Engineer: This site on an AsnC family protein from Palleronia mixes exposed hydrophobic side chains with charged ones, across helices, strands and loops. How does an antibody Fv cover the greasy parts while giving the polar groups partners?

The target sequence is: MMNCVFIHLRCRPGSTYRVADALALKELHSELYSTSGDWDLLMKVYIPEGQDVGRFINDNFLDIEDIERSLTTLTFKAF

The starting Fv is: VH: QVQLQQSGAEVKKPGSSVKVSCKASGGTFSKSAISWVRQAPGQGLEWMGGIAPKYGRTNYAQKFQGRVTITADESTSTAYMELSSLRSEDTAVYYCAQQSYFSLSRSYWGKGTLVTVSS VL: SYVLTQPPSASGTPGQRVAISCSGSNSNSEFPRVHWYQQLPGAAPKLLIYSFIERASGVPDRFSGSNSGTSASLAISRLQSEDEADYYCAARFYNEKLRVFGGGTKVTVL

Analyst: Every structure and binding outcome here is computed, with nothing measured. Numbering runs sequentially along each chain, without an antibody scheme. Each round is compared with the parent sequence, the best design so far.

Engineer: How would heavy Y55L with light F31S, P32Y and Y50H change engagement with the target?

Analyst: They weaken predicted engagement. Heavy L55 still lies against target R18 and D21, but light S31 loses the backbone hydrogen bond to target Q51. Light H50 and heavy S103 also lack the parent's hydrogen bonds to target E31. Those polar losses may matter, though no edit is isolated.

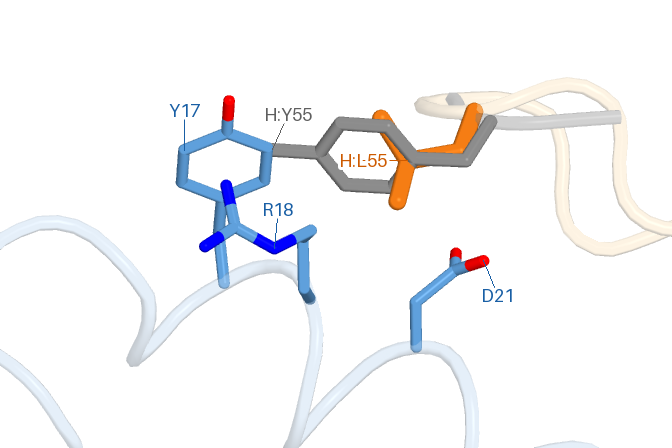
Heavy Y55L beside target Y17, R18 and D21, with the old side chain gray, the new one orange and target residues blue. In every panel, a dashed line is a polar contact in that particular model; a bond that most other predictions lack is treated as absent in the text.

Engineer: Does light F31L alone improve binding?

Analyst: No, predicted binding is worse. This CDR-L1 residue trades its backbone hydrogen bond to target Q51 for contact with target P48, while light R33 stops resting against target Y46. Leucine has the same backbone groups, so it presumably shifts the loop.

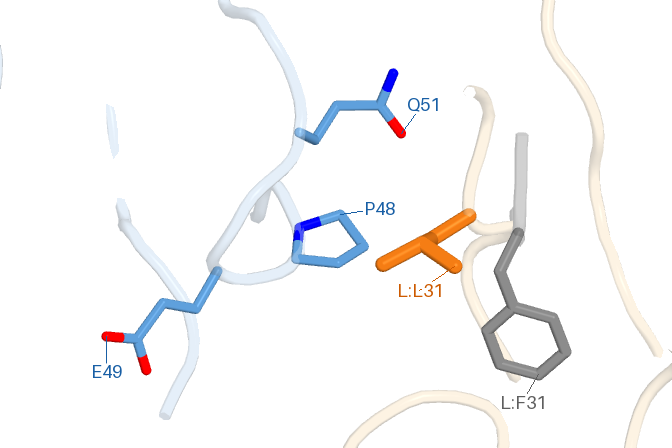
Light F31L near target P48, E49 and Q51.

Engineer: Are heavy Y55L and N59I with light Y50R and R92I bad news for binding?

Analyst: Yes, the prediction is bad news. In CDR-L3, light R92 forms a salt bridge with target E27 and a hydrogen bond to the target L25 backbone, and isoleucine can do neither. Light R50 finds backbone partners but gives up target E31. Either loss could contribute.

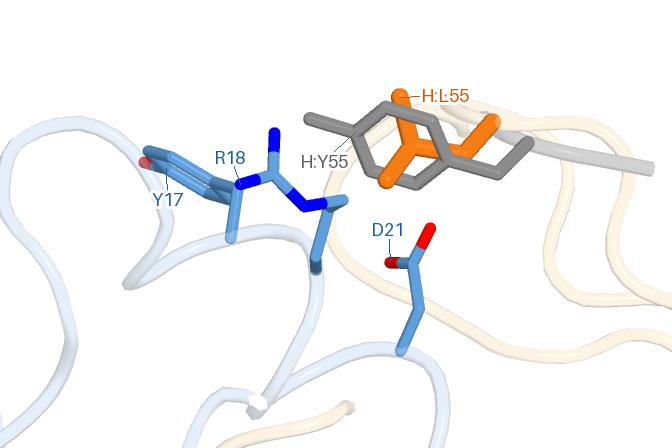
Heavy Y55L beside target Y17, R18 and D21.

Engineer: What would light E30Q do to engagement?

Analyst: Predicted engagement is essentially unchanged, so the parent sequence stays. The glutamate only grazes target Q51 and R55, and the glutamine settles against Q51. The charge seems to contribute little here.

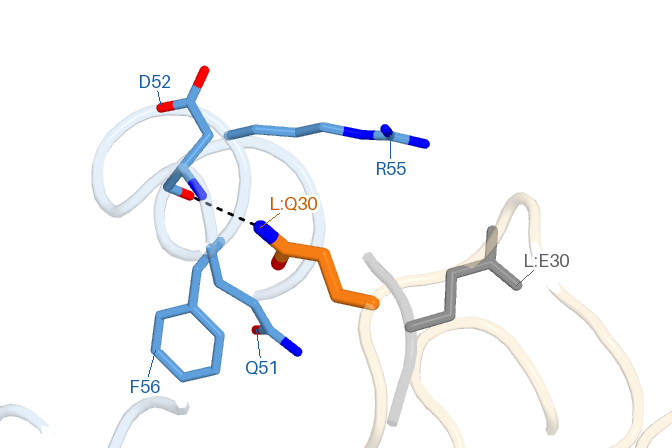
Light E30Q near target Q51, D52, R55 and F56.

Engineer: Do heavy R57V and F102S with light S51T and I53L improve binding?

Analyst: No, modelled binding is far worse. In the parent, heavy R57 covers target A22 and L25, heavy F102 pairs with the target L32 backbone, and both light positions touch target Y46. The variant has no reliable placement, so the cause cannot be traced.

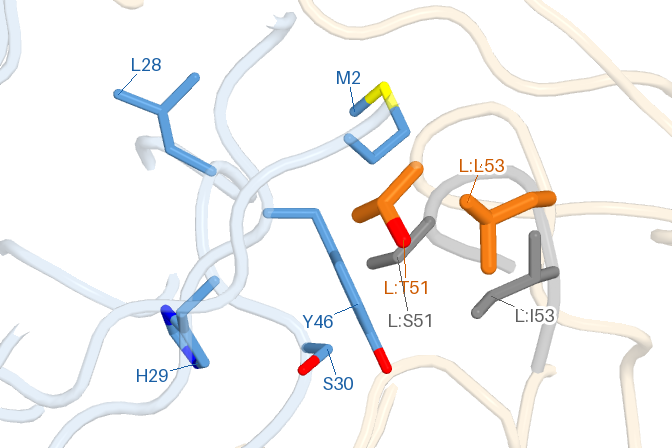
Light S51T and I53L with target M2, L28, H29, S30 and Y46.

Engineer: Are heavy G50N, R57K and Y101T with light E30T bad news?

Analyst: Yes, binding is predicted to suffer. In CDR-H3, heavy T101 keeps the hydrogen bonds to target D21 and H29 but covers less of the helix, and heavy K57 loses target A22. Heavy N50 gains a bond to the target L25 backbone as light R92 loses one. Thinner helix coverage is one possible cause.

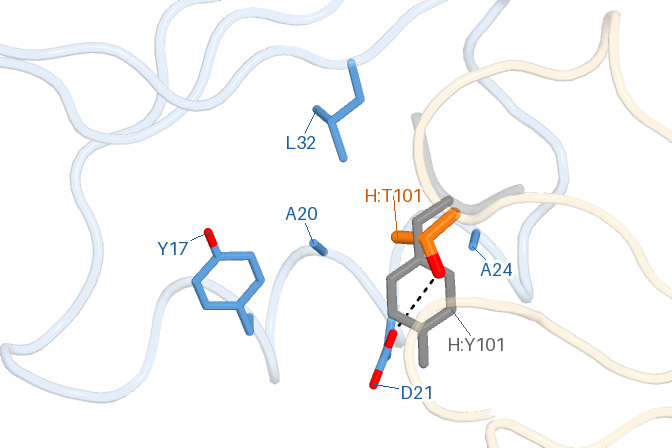
Heavy Y101T among target Y17, A20, D21, A24 and L32.

Engineer: How would heavy F102L change engagement?

Analyst: It greatly weakens predicted engagement. The backbone pairing with target L32 survives and leucine adds contact with target Y33, while heavy S103 loses its hydrogen bond to target E31. These modest changes do not explain so large a drop.

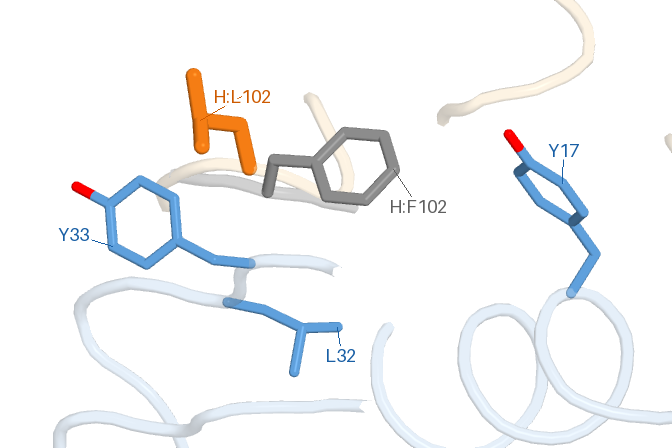
Heavy F102L near target Y17, L32 and Y33.

Engineer: Do heavy N59T and S105A with light P32L and E54S improve binding?

Analyst: No, they are roughly neutral in the prediction and are not kept. Light L32 reaches target L28, F56 and N60, a largely hydrophobic patch the proline leaves alone. But light S54 gives up the salt bridge to target K44 and the hydrogen bond to target Y46. Gains and losses may cancel.

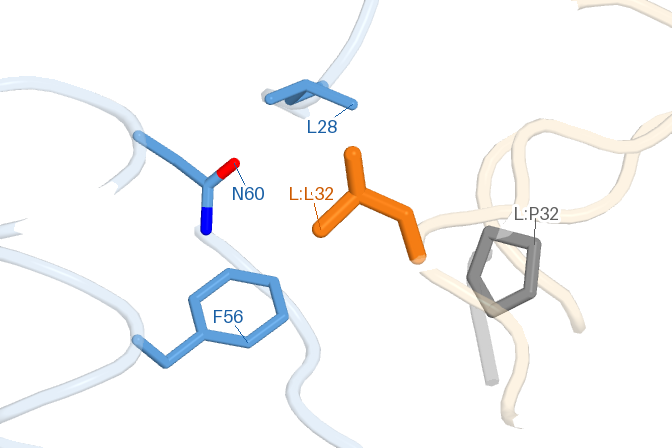
Light P32L against target L28, F56 and N60.

Engineer: Is heavy Y55F bad news for binding?

Analyst: No, it is predicted to be neither good nor bad, and the parent sequence stands. This CDR-H2 ring still lies on target R18 and D21 and adds target Y17. The tyrosine makes no hydrogen bond in the parent, so its hydroxyl appears dispensable.

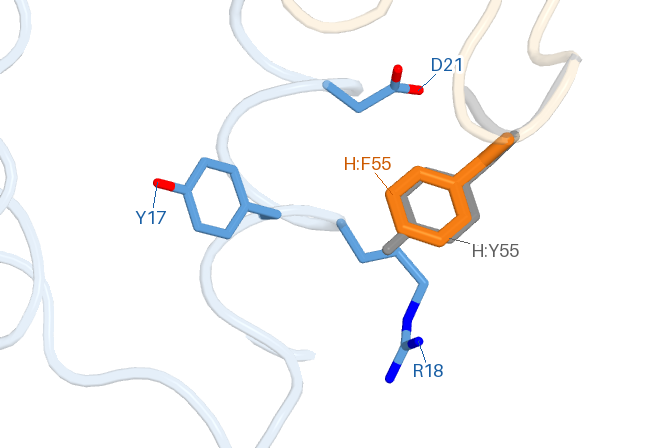
Heavy Y55F beside target Y17, R18 and D21.

Engineer: How would heavy L104F alter engagement?

Analyst: It strengthens predicted engagement and enters the parent sequence. This CDR-H3 position keeps its backbone pairing with target S30, while its side-chain contact shifts from target H29 to E27. The broad ring may cover that loop better than leucine does.

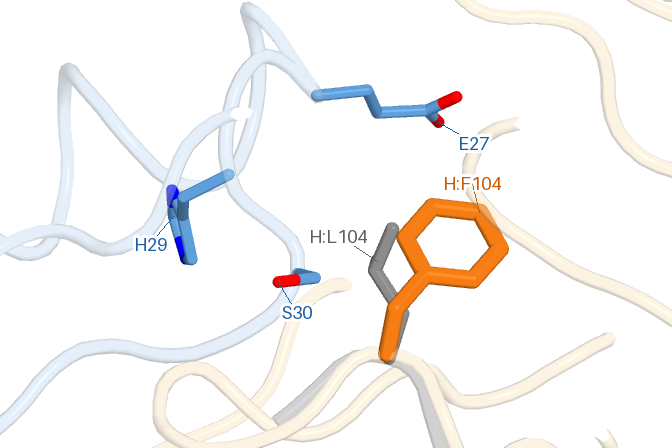
Heavy L104F near target E27, H29 and S30.

Engineer: Do heavy T58S and Y101L with light I53V and N95Y improve binding?

Analyst: No, computed binding is about the same, so none is kept. Heavy L101 leaves target A20 and D21 but holds A24 and the backbone bond to H29. Heavy K54 and Y55 take over the polar contacts to target D21, which may compensate. Light V53 retains target M2 and Y46.

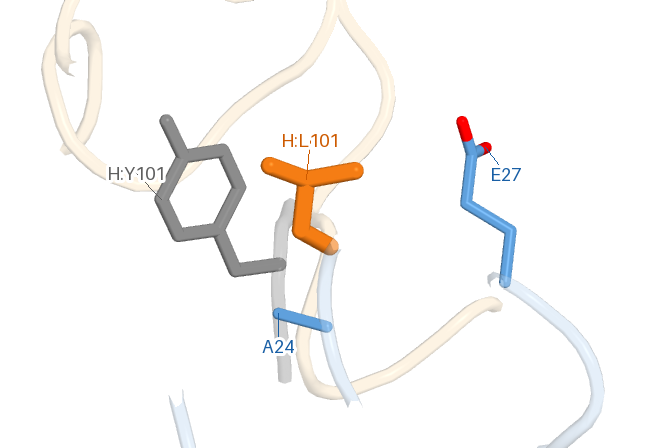
Heavy Y101L near target A24 and E27, with the old binder laid onto the new pose.

Engineer: Are heavy S103G and F104Y with light I53V and R92G bad news?

Analyst: Yes, predicted binding falls. Heavy Y104 adds a hydrogen bond to target E27, but light G92 loses all the arginine's contacts, including its salt bridge to that glutamate. Heavy G103 has no hydroxyl for target E31. Removing those two side chains plausibly outweighs the new bond.

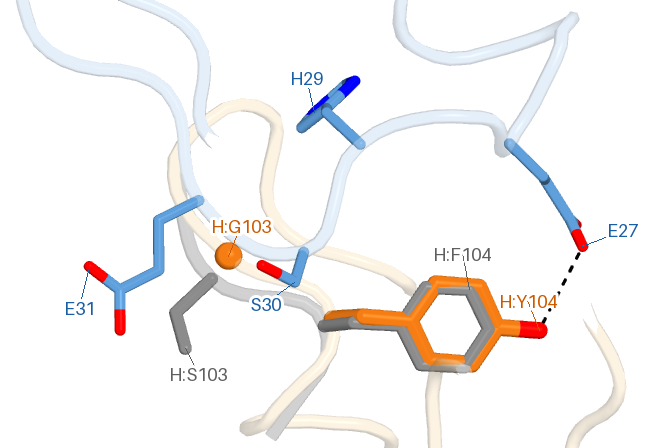
Heavy F104Y and S103G near target E27, H29, S30 and E31.

Engineer: How would heavy F102S with light F31L, P32L and E96D change engagement?

Analyst: They strengthen predicted engagement, and all four join the parent sequence. Heavy S102 keeps the backbone pairing with target L32. Light L32 covers target L28 and F56, while target E27 gains a salt bridge from light R33 and a hydrogen bond from heavy S35. Light L31 only brushes target P48, and light D96 makes no lasting contact. The hydrophobic cover and extra E27 partners may explain the gain, but credit belongs to the set, especially as light F31L alone fares worse.

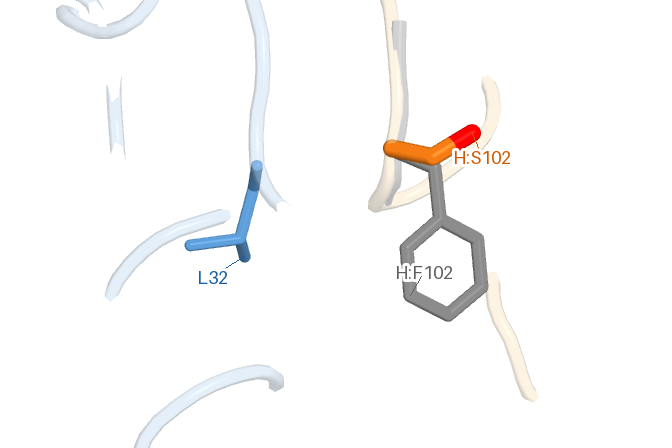
Heavy F102S beside target L32.

Engineer: Does heavy T28S improve binding?

Analyst: No, it is predicted to be roughly neutral and is left out. Neither side chain at this CDR-H1 position makes steady contact with the target, so losing a methyl probably matters little.

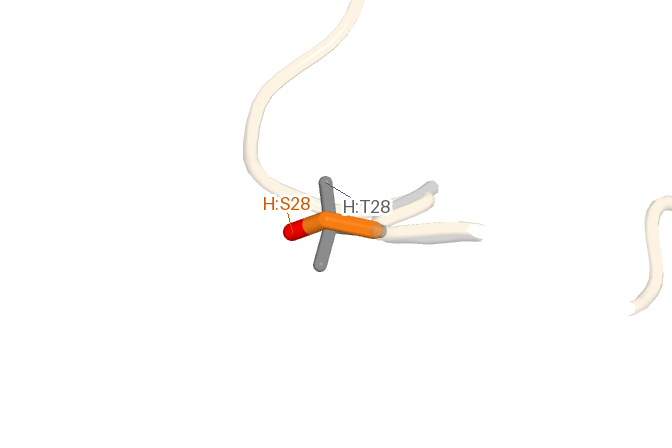
Heavy T28S, with no target residue close enough to draw.

Engineer: Are heavy A52R with light L32Y, R33S and R99L bad news?

Analyst: Yes, the prediction is very bad news. The Fv sits differently on the target. Light R33 and R99 both bridge to target E27 in the parent, and their replacements cannot, though heavy R52 supplies a new bridge. Light Y32 leaves target L28 and F56. The edits probably undo the network that sets the orientation.

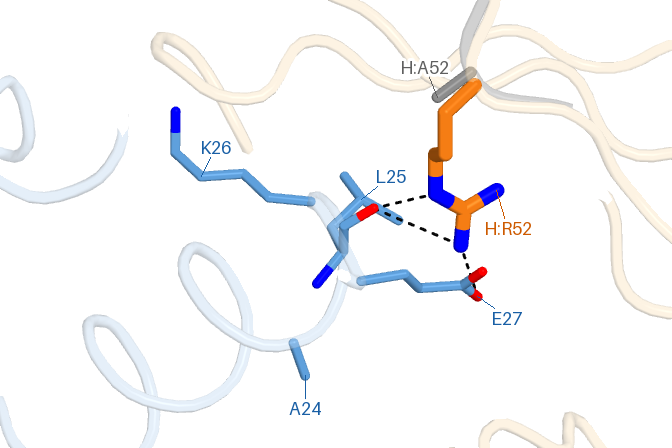
Heavy A52R near target A24, L25, K26 and E27, with the old binder laid onto the new pose.

Engineer: What would heavy R57K and S102A with light L32Y and E54D do to engagement?

Analyst: They sharply weaken predicted engagement. Heavy K57 loses the salt bridge that the arginine now makes with target D21, and the shorter light D54 loses the one to target K44. Light Y32 keeps target F56 and bonds to D59 but leaves L28, while heavy A102 preserves the backbone pairing. Side-chain reach may matter even when charge is conserved, though no edit is tested alone.

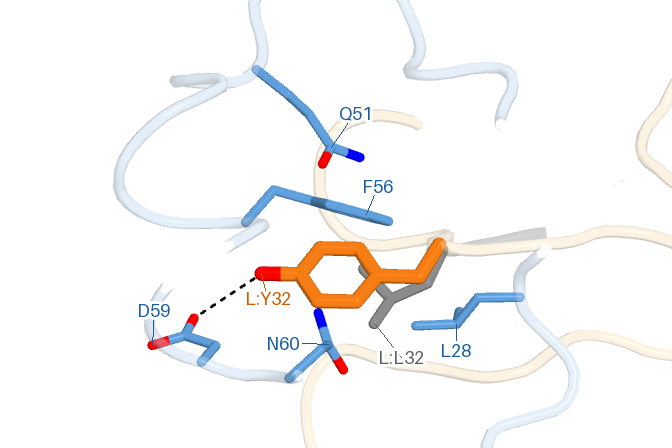
Light L32Y among target L28, Q51, F56, D59 and N60.

Engineer: Which design comes out best overall?

Analyst: The one carrying heavy F102S and L104F with light F31L, P32L and E96D. It is predicted to bind better than the start, with a confidently modelled interface.

Its sequence is: VH: QVQLQQSGAEVKKPGSSVKVSCKASGGTFSKSAISWVRQAPGQGLEWMGGIAPKYGRTNYAQKFQGRVTITADESTSTAYMELSSLRSEDTAVYYCAQQSYSSFSRSYWGKGTLVTVSS VL: SYVLTQPPSASGTPGQRVAISCSGSNSNSELLRVHWYQQLPGAAPKLLIYSFIERASGVPDRFSGSNSGTSASLAISRLQSEDEADYYCAARFYNDKLRVFGGGTKVTVL

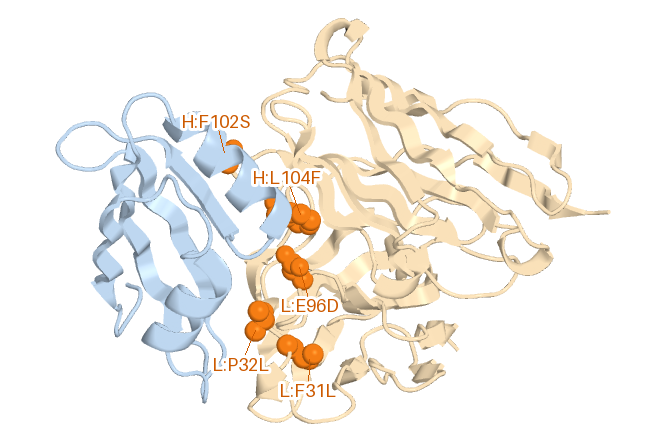
The final complex, with the target pale blue, the binder pale orange and side chains that differ from the start as orange spheres.

Engineer: What does this target want from a binder?

Analyst: The predictions favor surrounding target E27 with arginines at light 33 and 99, a hydroxyl at heavy 35 and phenylalanine at heavy 104, the only edit that helps on its own. They favor arginine at light 92 for the neighboring backbone, and leucine at light 32, within its set of edits, over target L28 and F56.

Along the target helix, they favor an aromatic ring at heavy 55 and arginine at heavy 57. Heavy Y101 covers target A20 to A24, though leucine is tolerated in one combination. On the strands, heavy 102 pairs its backbone with target L32, with serine there in the best design, and light E54 reaches target K44 and Y46.

The predictions argue against leucine at heavy 102 and against light F31L by itself. With less certainty, since these edits only come in groups, they also disfavor tyrosine at light 32, shortening heavy R57 to lysine or light E54 to aspartate, and removing the arginines around target E27.